The starting design is a 63-residue minibinder directed at a Peptidase M12A domain-containing protein from Actinomycetes. All structures and binding outcomes here are computed predictions, with nothing measured experimentally.

Target sequence: MAAAAGGIAALGSGALTGTAQAAPAAADPPTGTVRVFWLRPSDVANDSRYPNGITTVMQEAQRFYRQELGVTFRLNSPVVEAVQGNHPRSWYENTPNGGDAYWWVVFNMQQELMARFGLGAPDQRWLCVGEAGAEEAGVSGGGGGGGWVLLSGHDADGAAGVNGPMNRWYGGMVHELGHALGLPDSTFTDGTPMSASFYDYPNCHFSQQQKTGMRNGPYGRFLS

Starting design: MDPSQRPTFRQFEAFYSQFAGPDAPPLFTEEEYDRFDENPDLFFRAFAERMREVGFYFHPDFR

Backbone model:
């Protein structure tokens, strides 16, 4: 497990006193929160629109879960940990054995985050959200489940305001967080965020069964 | 060092196993992996089905 990691929100003297290659790592965020990562590929500029936009998406998702369930997940301060990725976009998106690039982005990003921060899948301490990069070559898609959300650069661009409207990206995050919290997909367009009705955000609502499933499921401890 | 941590089909076993847990059966047999190597178009549909069984859902596009 990671000994010390996380953003700047919980700074000790060690996080800011290092002089070598990097400052000592900040303390881990509080247990029971959502850790949100923007994994910035080596060829992507450190553009504040990405962490700011992802923060906006996570805060709107947090509000929506409160509205729907009466409880919600907790975010950190700062909400997003910006992480310098080890590779360019093309590396994360390369498809050496076929398939869509987003499969490879999901896998490559998670492996790097887990190794860097000592994370589990699931991790008992945190619900984890990763968004990789900015989109190259129209890479779209992602996944959720087992306490993880993993999204390609298409969603990161959406969060950053590069690809409007924002309701699409709010709905997408709500959908994937439902998976991270243990929900399966639901039917075609049943009015819930777990179906294609997430495209109708904010005009979609969890069913009672979905709400109960999240509160009473293995990840309900992240809702308070 | 070579950072070629890029997955082959067999490397997705590790992705599956982290969600499935230590007591779960293997994702696919070696014979199934060999067939996927010969027919790559079949892998990702089968993989997505197995991942759904352990609670991870892939979405190739968000319509």

The binder's first helix lays Pro7, Phe12 and Phe15 against a target helix around Phe107, while binder Phe19 reaches target Ala121, Gly146 and Trp148. From the third helix, Phe44, Phe47 and Ala48 gather around target Trp103. A short binder strand, Tyr57 to His59, pairs through its backbone with target Gly144 and Gly142, and the binder's tail ends near target Arg168 and Tyr199. Each mutant is made from the best design so far.

## Mutant 1

With Phe56→Tyr and Tyr57→Thr, predicted binding is worse than for the starting design. In the loop before the binder's strand, Tyr56 gains a hydrogen bond to the backbone of target Gly143 but gives up contact with Leu150. Binder Thr57 keeps the strand pairing and still touches target His179, but no longer reaches Pro184. Lost nonpolar packing at either position may outweigh the new bond. Neither change is kept.

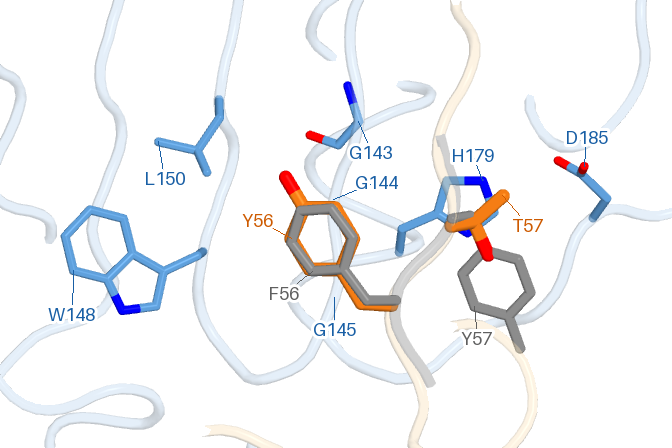
Phe56→Tyr and Tyr57→Thr near target Gly143, Leu150 and His179, with old side chains gray, new ones orange and target residues blue. Dashes in these pictures mark polar contacts in a single prediction; a bond that most other predictions lack is treated as absent in the text.

## Mutant 2

The binder bearing Pro7→Tyr and Tyr57→Arg is predicted to engage the target less tightly than the starting design. In the first helix, Tyr7 trades proline's contacts with target Asn97 and Trp104 for packing against Gln111 and a hydrogen bond to Asn108. Binder Arg57 holds no lasting contact, so both tyrosine's packing and its backbone pairing disappear. That loss is a plausible cause, though the changes are not separated. Both are dropped.

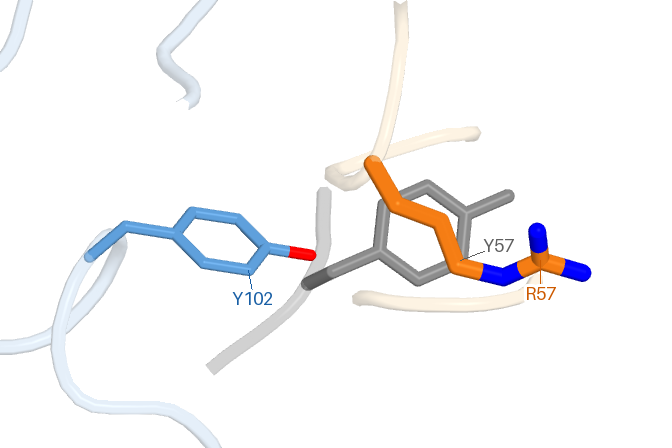
Tyr57→Arg near target Tyr102, with the old binder laid onto the new pose.

## Mutant 3

For Phe15→Met with Tyr57→Leu, the computed verdict is a severely impaired binder. In the starting design, binder Phe15 rests against target Val106, Phe107 and Gln110, and Tyr57 against target His179 and Pro184. The mutant cannot be placed reliably, so its contacts are unknown. Removing aromatic rings from two separate patches may be too costly, and the starting design stays.

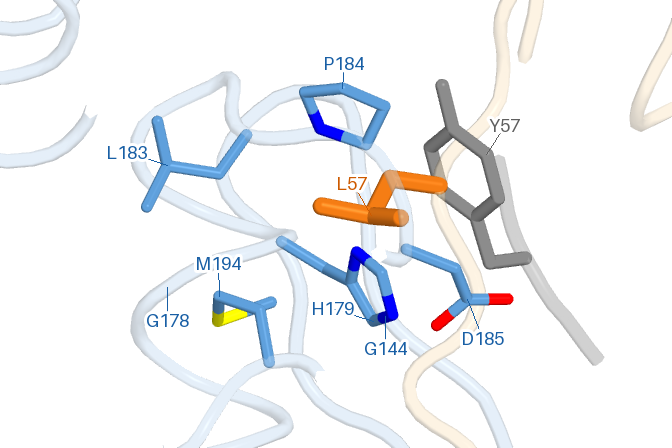
Tyr57→Leu laid onto the earlier design's pose, near target Gly144, His179 and Pro184.

## Mutant 4

After Phe15→Ser and Pro60→Ile, the modelled interface is plausibly less stable. Binder Ser15 still touches target Phe107 and gains a backbone hydrogen bond to Gln111, but leaves Val106 and Gln110. Just past the strand, Ile60 adds contact with target Trp103. The binder shifts: its Asp61 forms a salt bridge with target Arg168, while its Arg6 and Phe9 lose contacts. The gains apparently fail to offset the lost ring or proline's rigidity. Neither change is kept.

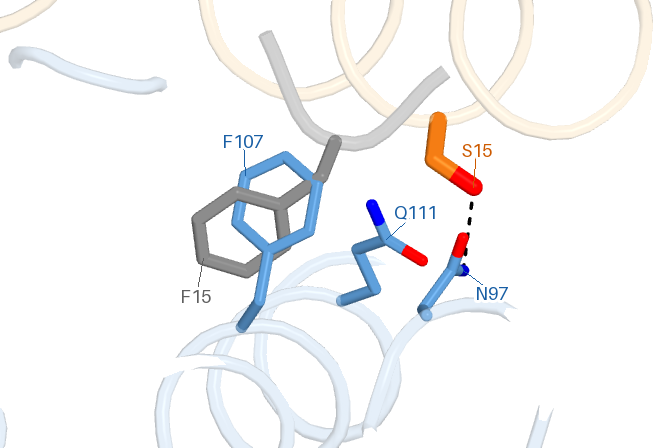
Phe15→Ser near target Phe107 and Gln111, with the old binder laid onto the new pose.

## Mutant 5

Gln11→Ala and Phe19→Trp are estimated to boost binding. Both lie in the first helix. Ala11 settles against target Phe107, which glutamine only grazes. Trp19 retains phenylalanine's contacts with target Ala121, Gly146 and Trp148, and its ring NH allows a hydrogen bond to the Gly146 backbone. Either the small, helix-favoring alanine or the larger ring could contribute. Both changes carry forward.

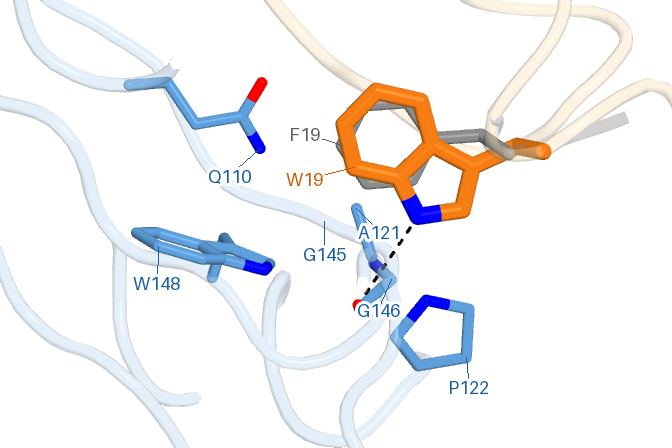
Phe19→Trp beside target Ala121, Gly146 and Trp148.

## Mutant 6

Compared with the best design so far, Ala11→Gly with Ala48→Thr is predicted to roughly preserve affinity. Binder Gly11 only brushes target Phe107, while Thr48 in the third helix meets target Trp103 as alanine does. These positions seem to tolerate other small residues, although opposing effects could cancel. Mutant 5 stays.

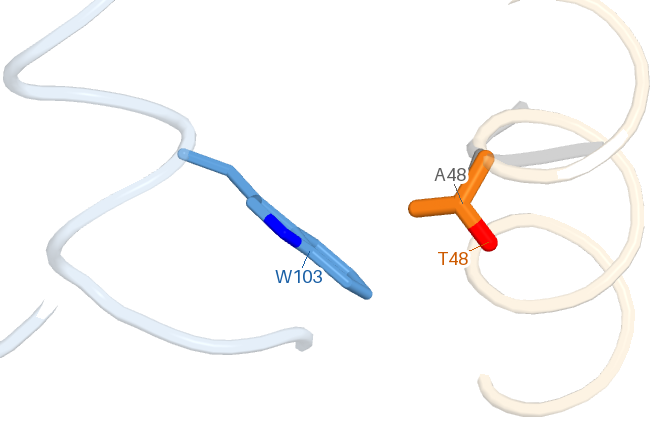
Ala48→Thr beside target Trp103.

## Mutant 7

With Phe36→Tyr and Pro40→Leu, predicted binding is better than for mutant 5. Position 36, in the second helix, has no persistent target contact with either ring, and Leu40 in the third helix touches target Gly98 less than proline does. Elsewhere, binder Pro7, Ala11 and Trp19 gain packing with target Pro96, Trp104 and Pro122, respectively, while Trp19 loses its hydrogen bond and binder Phe15 loses some packing. The local contacts do not explain the gain, which may be indirect. Both changes carry forward.

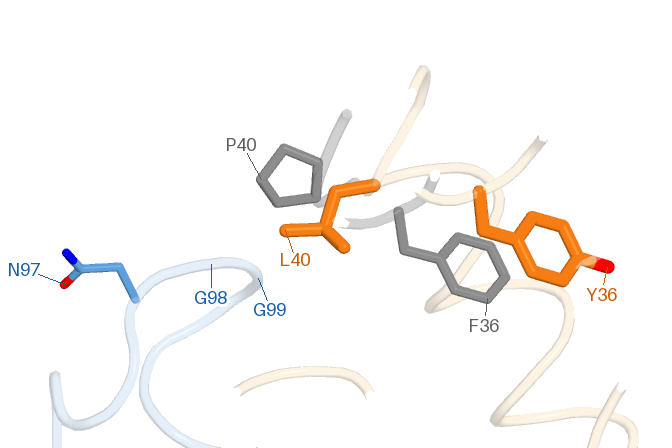
Pro40→Leu and Phe36→Tyr with target Asn97, Gly98 and Gly99.

## Mutant 8

The binder bearing Pro7→Val and Pro60→Gln is expected to hold the target less tightly than mutant 7. Val7 loses proline's contact with target Pro96. Gln60 stays against target Tyr102 and adds a backbone hydrogen bond to it, but binder Ala11 and Phe62 lose packing elsewhere. Proline restricts the backbone, so either replacement may loosen a useful shape. Both are dropped.

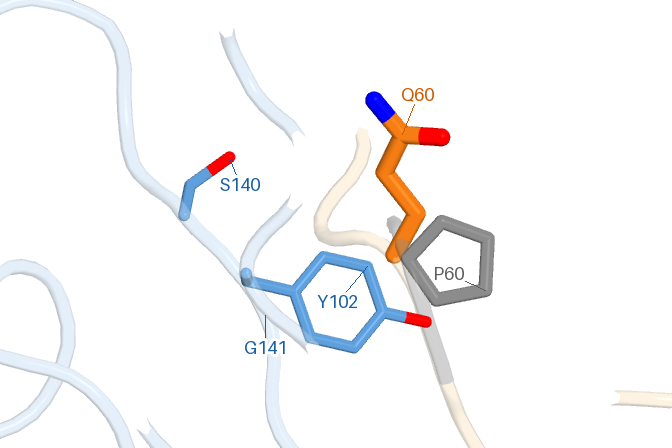
Pro60→Gln near target Tyr102, Ser140 and Gly141.

## Mutant 9

For His59→Asp with Arg63→Phe, the predicted verdict is an impaired binder. Asp59 keeps the backbone pairing with target Gly142 and adds a hydrogen bond to His175, but brings negative charge near target Glu176 and Asp185. At the binder's tip, Phe63 leans on target Arg168 in place of Tyr199. Charge repulsion and the altered tail are both possible costs, and this pair cannot distinguish them. Mutant 7 stays.

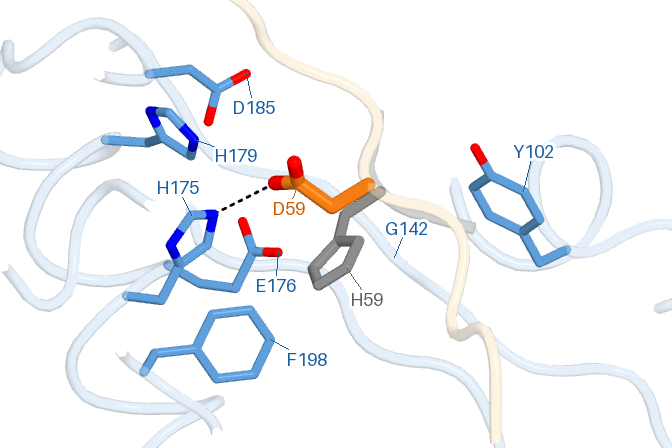
His59→Asp near target Gly142, His175, Glu176 and Asp185.

## Mutant 10

After Pro7→Leu and His59→Gln, the computed interface is plausibly less stable. Leu7 maintains contact with target Pro96, and Gln59 keeps the strand pairing while adding a hydrogen bond to target His175. These contacts do not account for the decline, though losing proline's backbone constraint might. Neither change is kept.

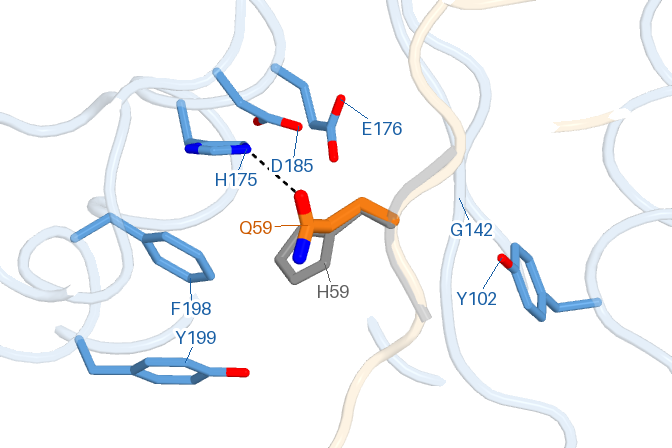
His59→Gln near target Gly142, His175 and Glu176.

## Mutant 11

Tyr57→Gly and Arg63→Ile are estimated to diminish binding sharply. Gly57 still pairs with target Gly144 but has no side chain to cover His179 and Pro184. Ile63 remains against target Tyr199 and adds a backbone hydrogen bond, while the binder's first helix loses some packing. The missing ring and a more flexible strand are likely causes, suggesting that backbone pairing alone is insufficient here. Both changes are dropped.

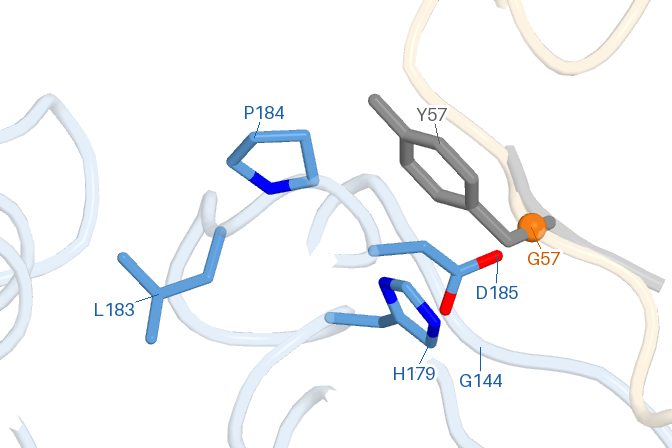
Tyr57→Gly near target Gly144, His179 and Pro184.

## Mutant 12

Compared with the best design so far, Ala11→Gln with Arg63→Phe is predicted to reduce affinity. The restored Gln11 touches target Phe107 but lacks alanine's contact with Trp104, and binder Pro7 parts from target Pro96. Phe63 lies against target Tyr199, as arginine does. A longer polar residue at 11 may fit less snugly, but Phe63 also appears in mutant 9 and could be responsible. Mutant 7 stays.

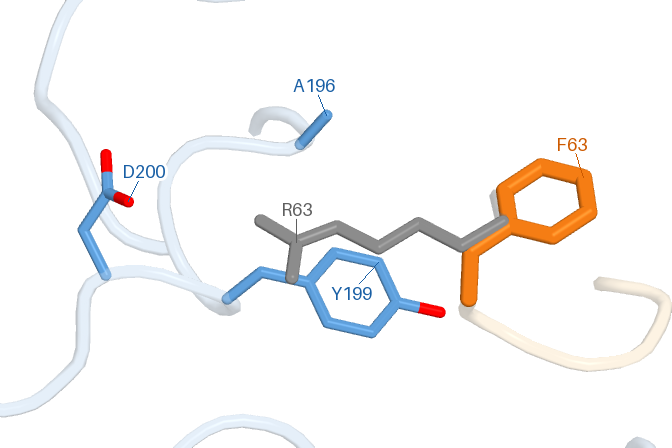
Arg63→Phe near target Ala196, Tyr199 and Asp200.

## Mutant 13

With Phe56→Trp and Tyr57→Arg, predicted binding is far worse than for mutant 7. Beforehand, binder Phe56 lies over target Gly143 to Gly145 and Leu150, with Tyr57 covering target His179 and Pro184. No dependable placement emerges for the mutant. Tryptophan may crowd the glycine strand, and flexible, charged arginine may again substitute poorly for a flat ring. Neither change is kept.

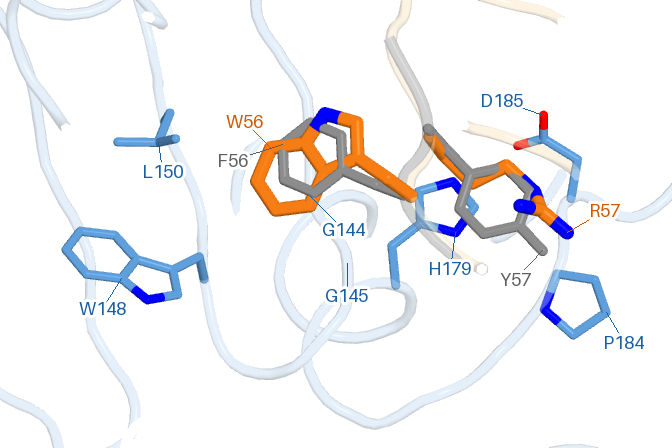
Phe56→Trp and Tyr57→Arg with target Gly144, Leu150, His179 and Pro184.

## Mutant 14

The binder bearing Phe12→Trp and Asp61→Ala is predicted to engage the target more tightly than mutant 7. In the first helix, Trp12 meets the same target residues as phenylalanine, Trp103, Trp104 and Phe107, with a broader ring. In the tail, Asp61 only skims the target, whereas Ala61 nestles against Ser140 and His154 and makes a backbone hydrogen bond to Ser140. Binder Ala48 also regains contact with target Trp103. Fuller aromatic packing and a closer tail may both help, and both changes carry forward.

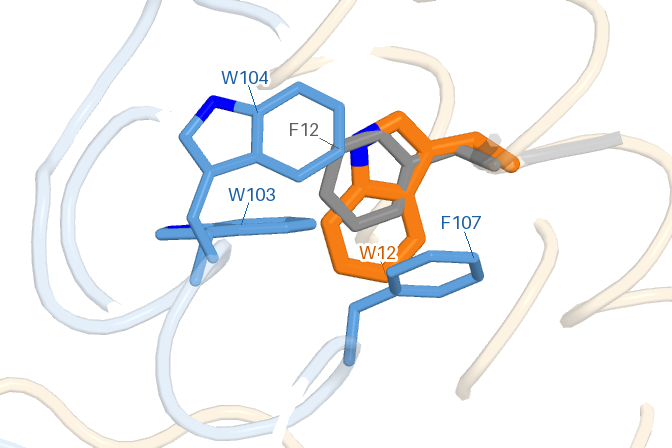
Phe12→Trp beside target Trp103, Trp104 and Phe107.

## Mutant 15

For Thr8→Tyr with His59→Asp, the computed verdict is a binder about equivalent to mutant 14. In the first helix, Tyr8 keeps contact with target Trp104 but loses threonine's hydrogen bond to the Asn97 backbone. Asp59 again approaches target Glu176 and Asp185, now hydrogen bonding to His175 and His179. Those bonds may offset repulsion, so aspartate here is not necessarily harmful. Neither change is kept.

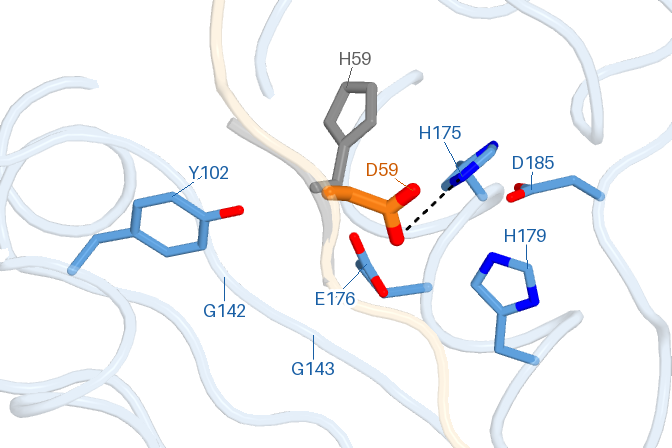
His59→Asp near target His175, Glu176, His179 and Asp185.

## Mutant 16

After His59→Ser and Arg63→Val, the modelled interface is plausibly as stable as before. Ser59 preserves the pairing with target Gly142 and adds a hydrogen bond to Glu176. Val63 keeps a backbone hydrogen bond to target His154 but loses the one to Arg168. Both positions interact largely through their backbones here, which may explain the tolerance. Neither change is kept.

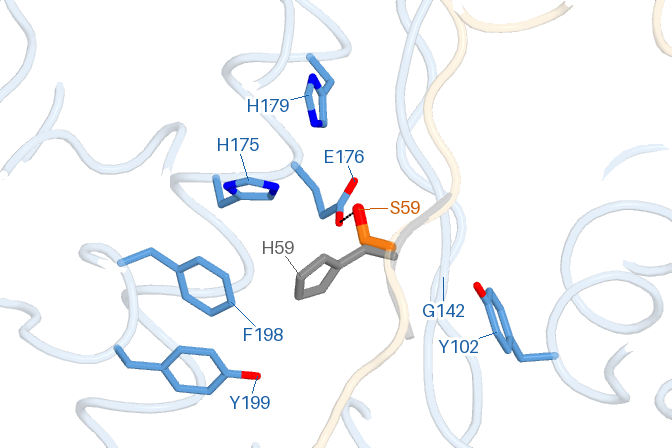
His59→Ser near target Gly142, His175 and Glu176.

## The best design and what the target favors

Mutant 14 is the best overall, with a confidently modelled interface and far better predicted binding than the starting design. It carries Gln11→Ala, Phe12→Trp, Phe19→Trp, Phe36→Tyr, Pro40→Leu and Asp61→Ala. These arrive in pairs, so none earns individual credit.

Final design: MDPSQRPTFRAWEAFYSQWAGPDAPPLFTEEEYDRYDENLDLFFRAFAERMREVGFYFHPAFR

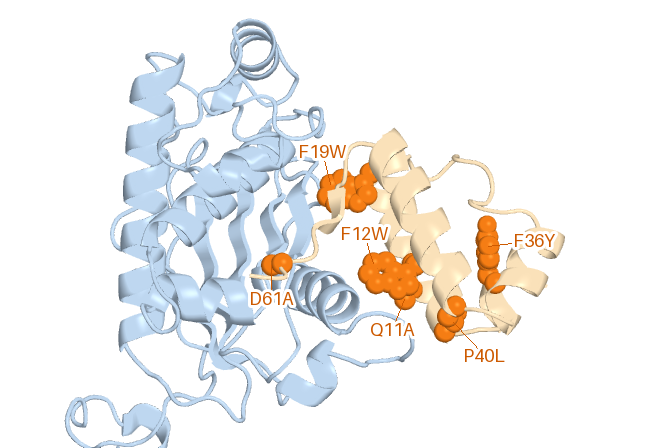
The final complex, with the target pale blue, the binder pale orange and side chains that differ from the start as orange spheres.

The predictions favor an aromatic face on the binder's helices: Trp12 and Phe15 around target Phe107, Trp19 beside target Trp148, and Phe44 and Phe47 against target Trp103. They also favor a strand paired with target Gly142 and Gly144, supported by the rings of binder Phe56, Tyr57 and Phe58. Small residues appear to suit binder positions 11 and 61, where the surfaces come close, while Tyr36 and Leu40 are favored together despite little direct contact. Positions 59 and 63 accept some variety, including serine paired with valine.

The predictions argue most strongly against replacing binder Tyr57 with a nonaromatic residue, since every such mutant fares worse, several by a large margin. With the same caution that each change has a partner, they also disfavor removing the ring at 15, enlarging Phe56, replacing Pro7 or Pro60, and ending the binder with phenylalanine.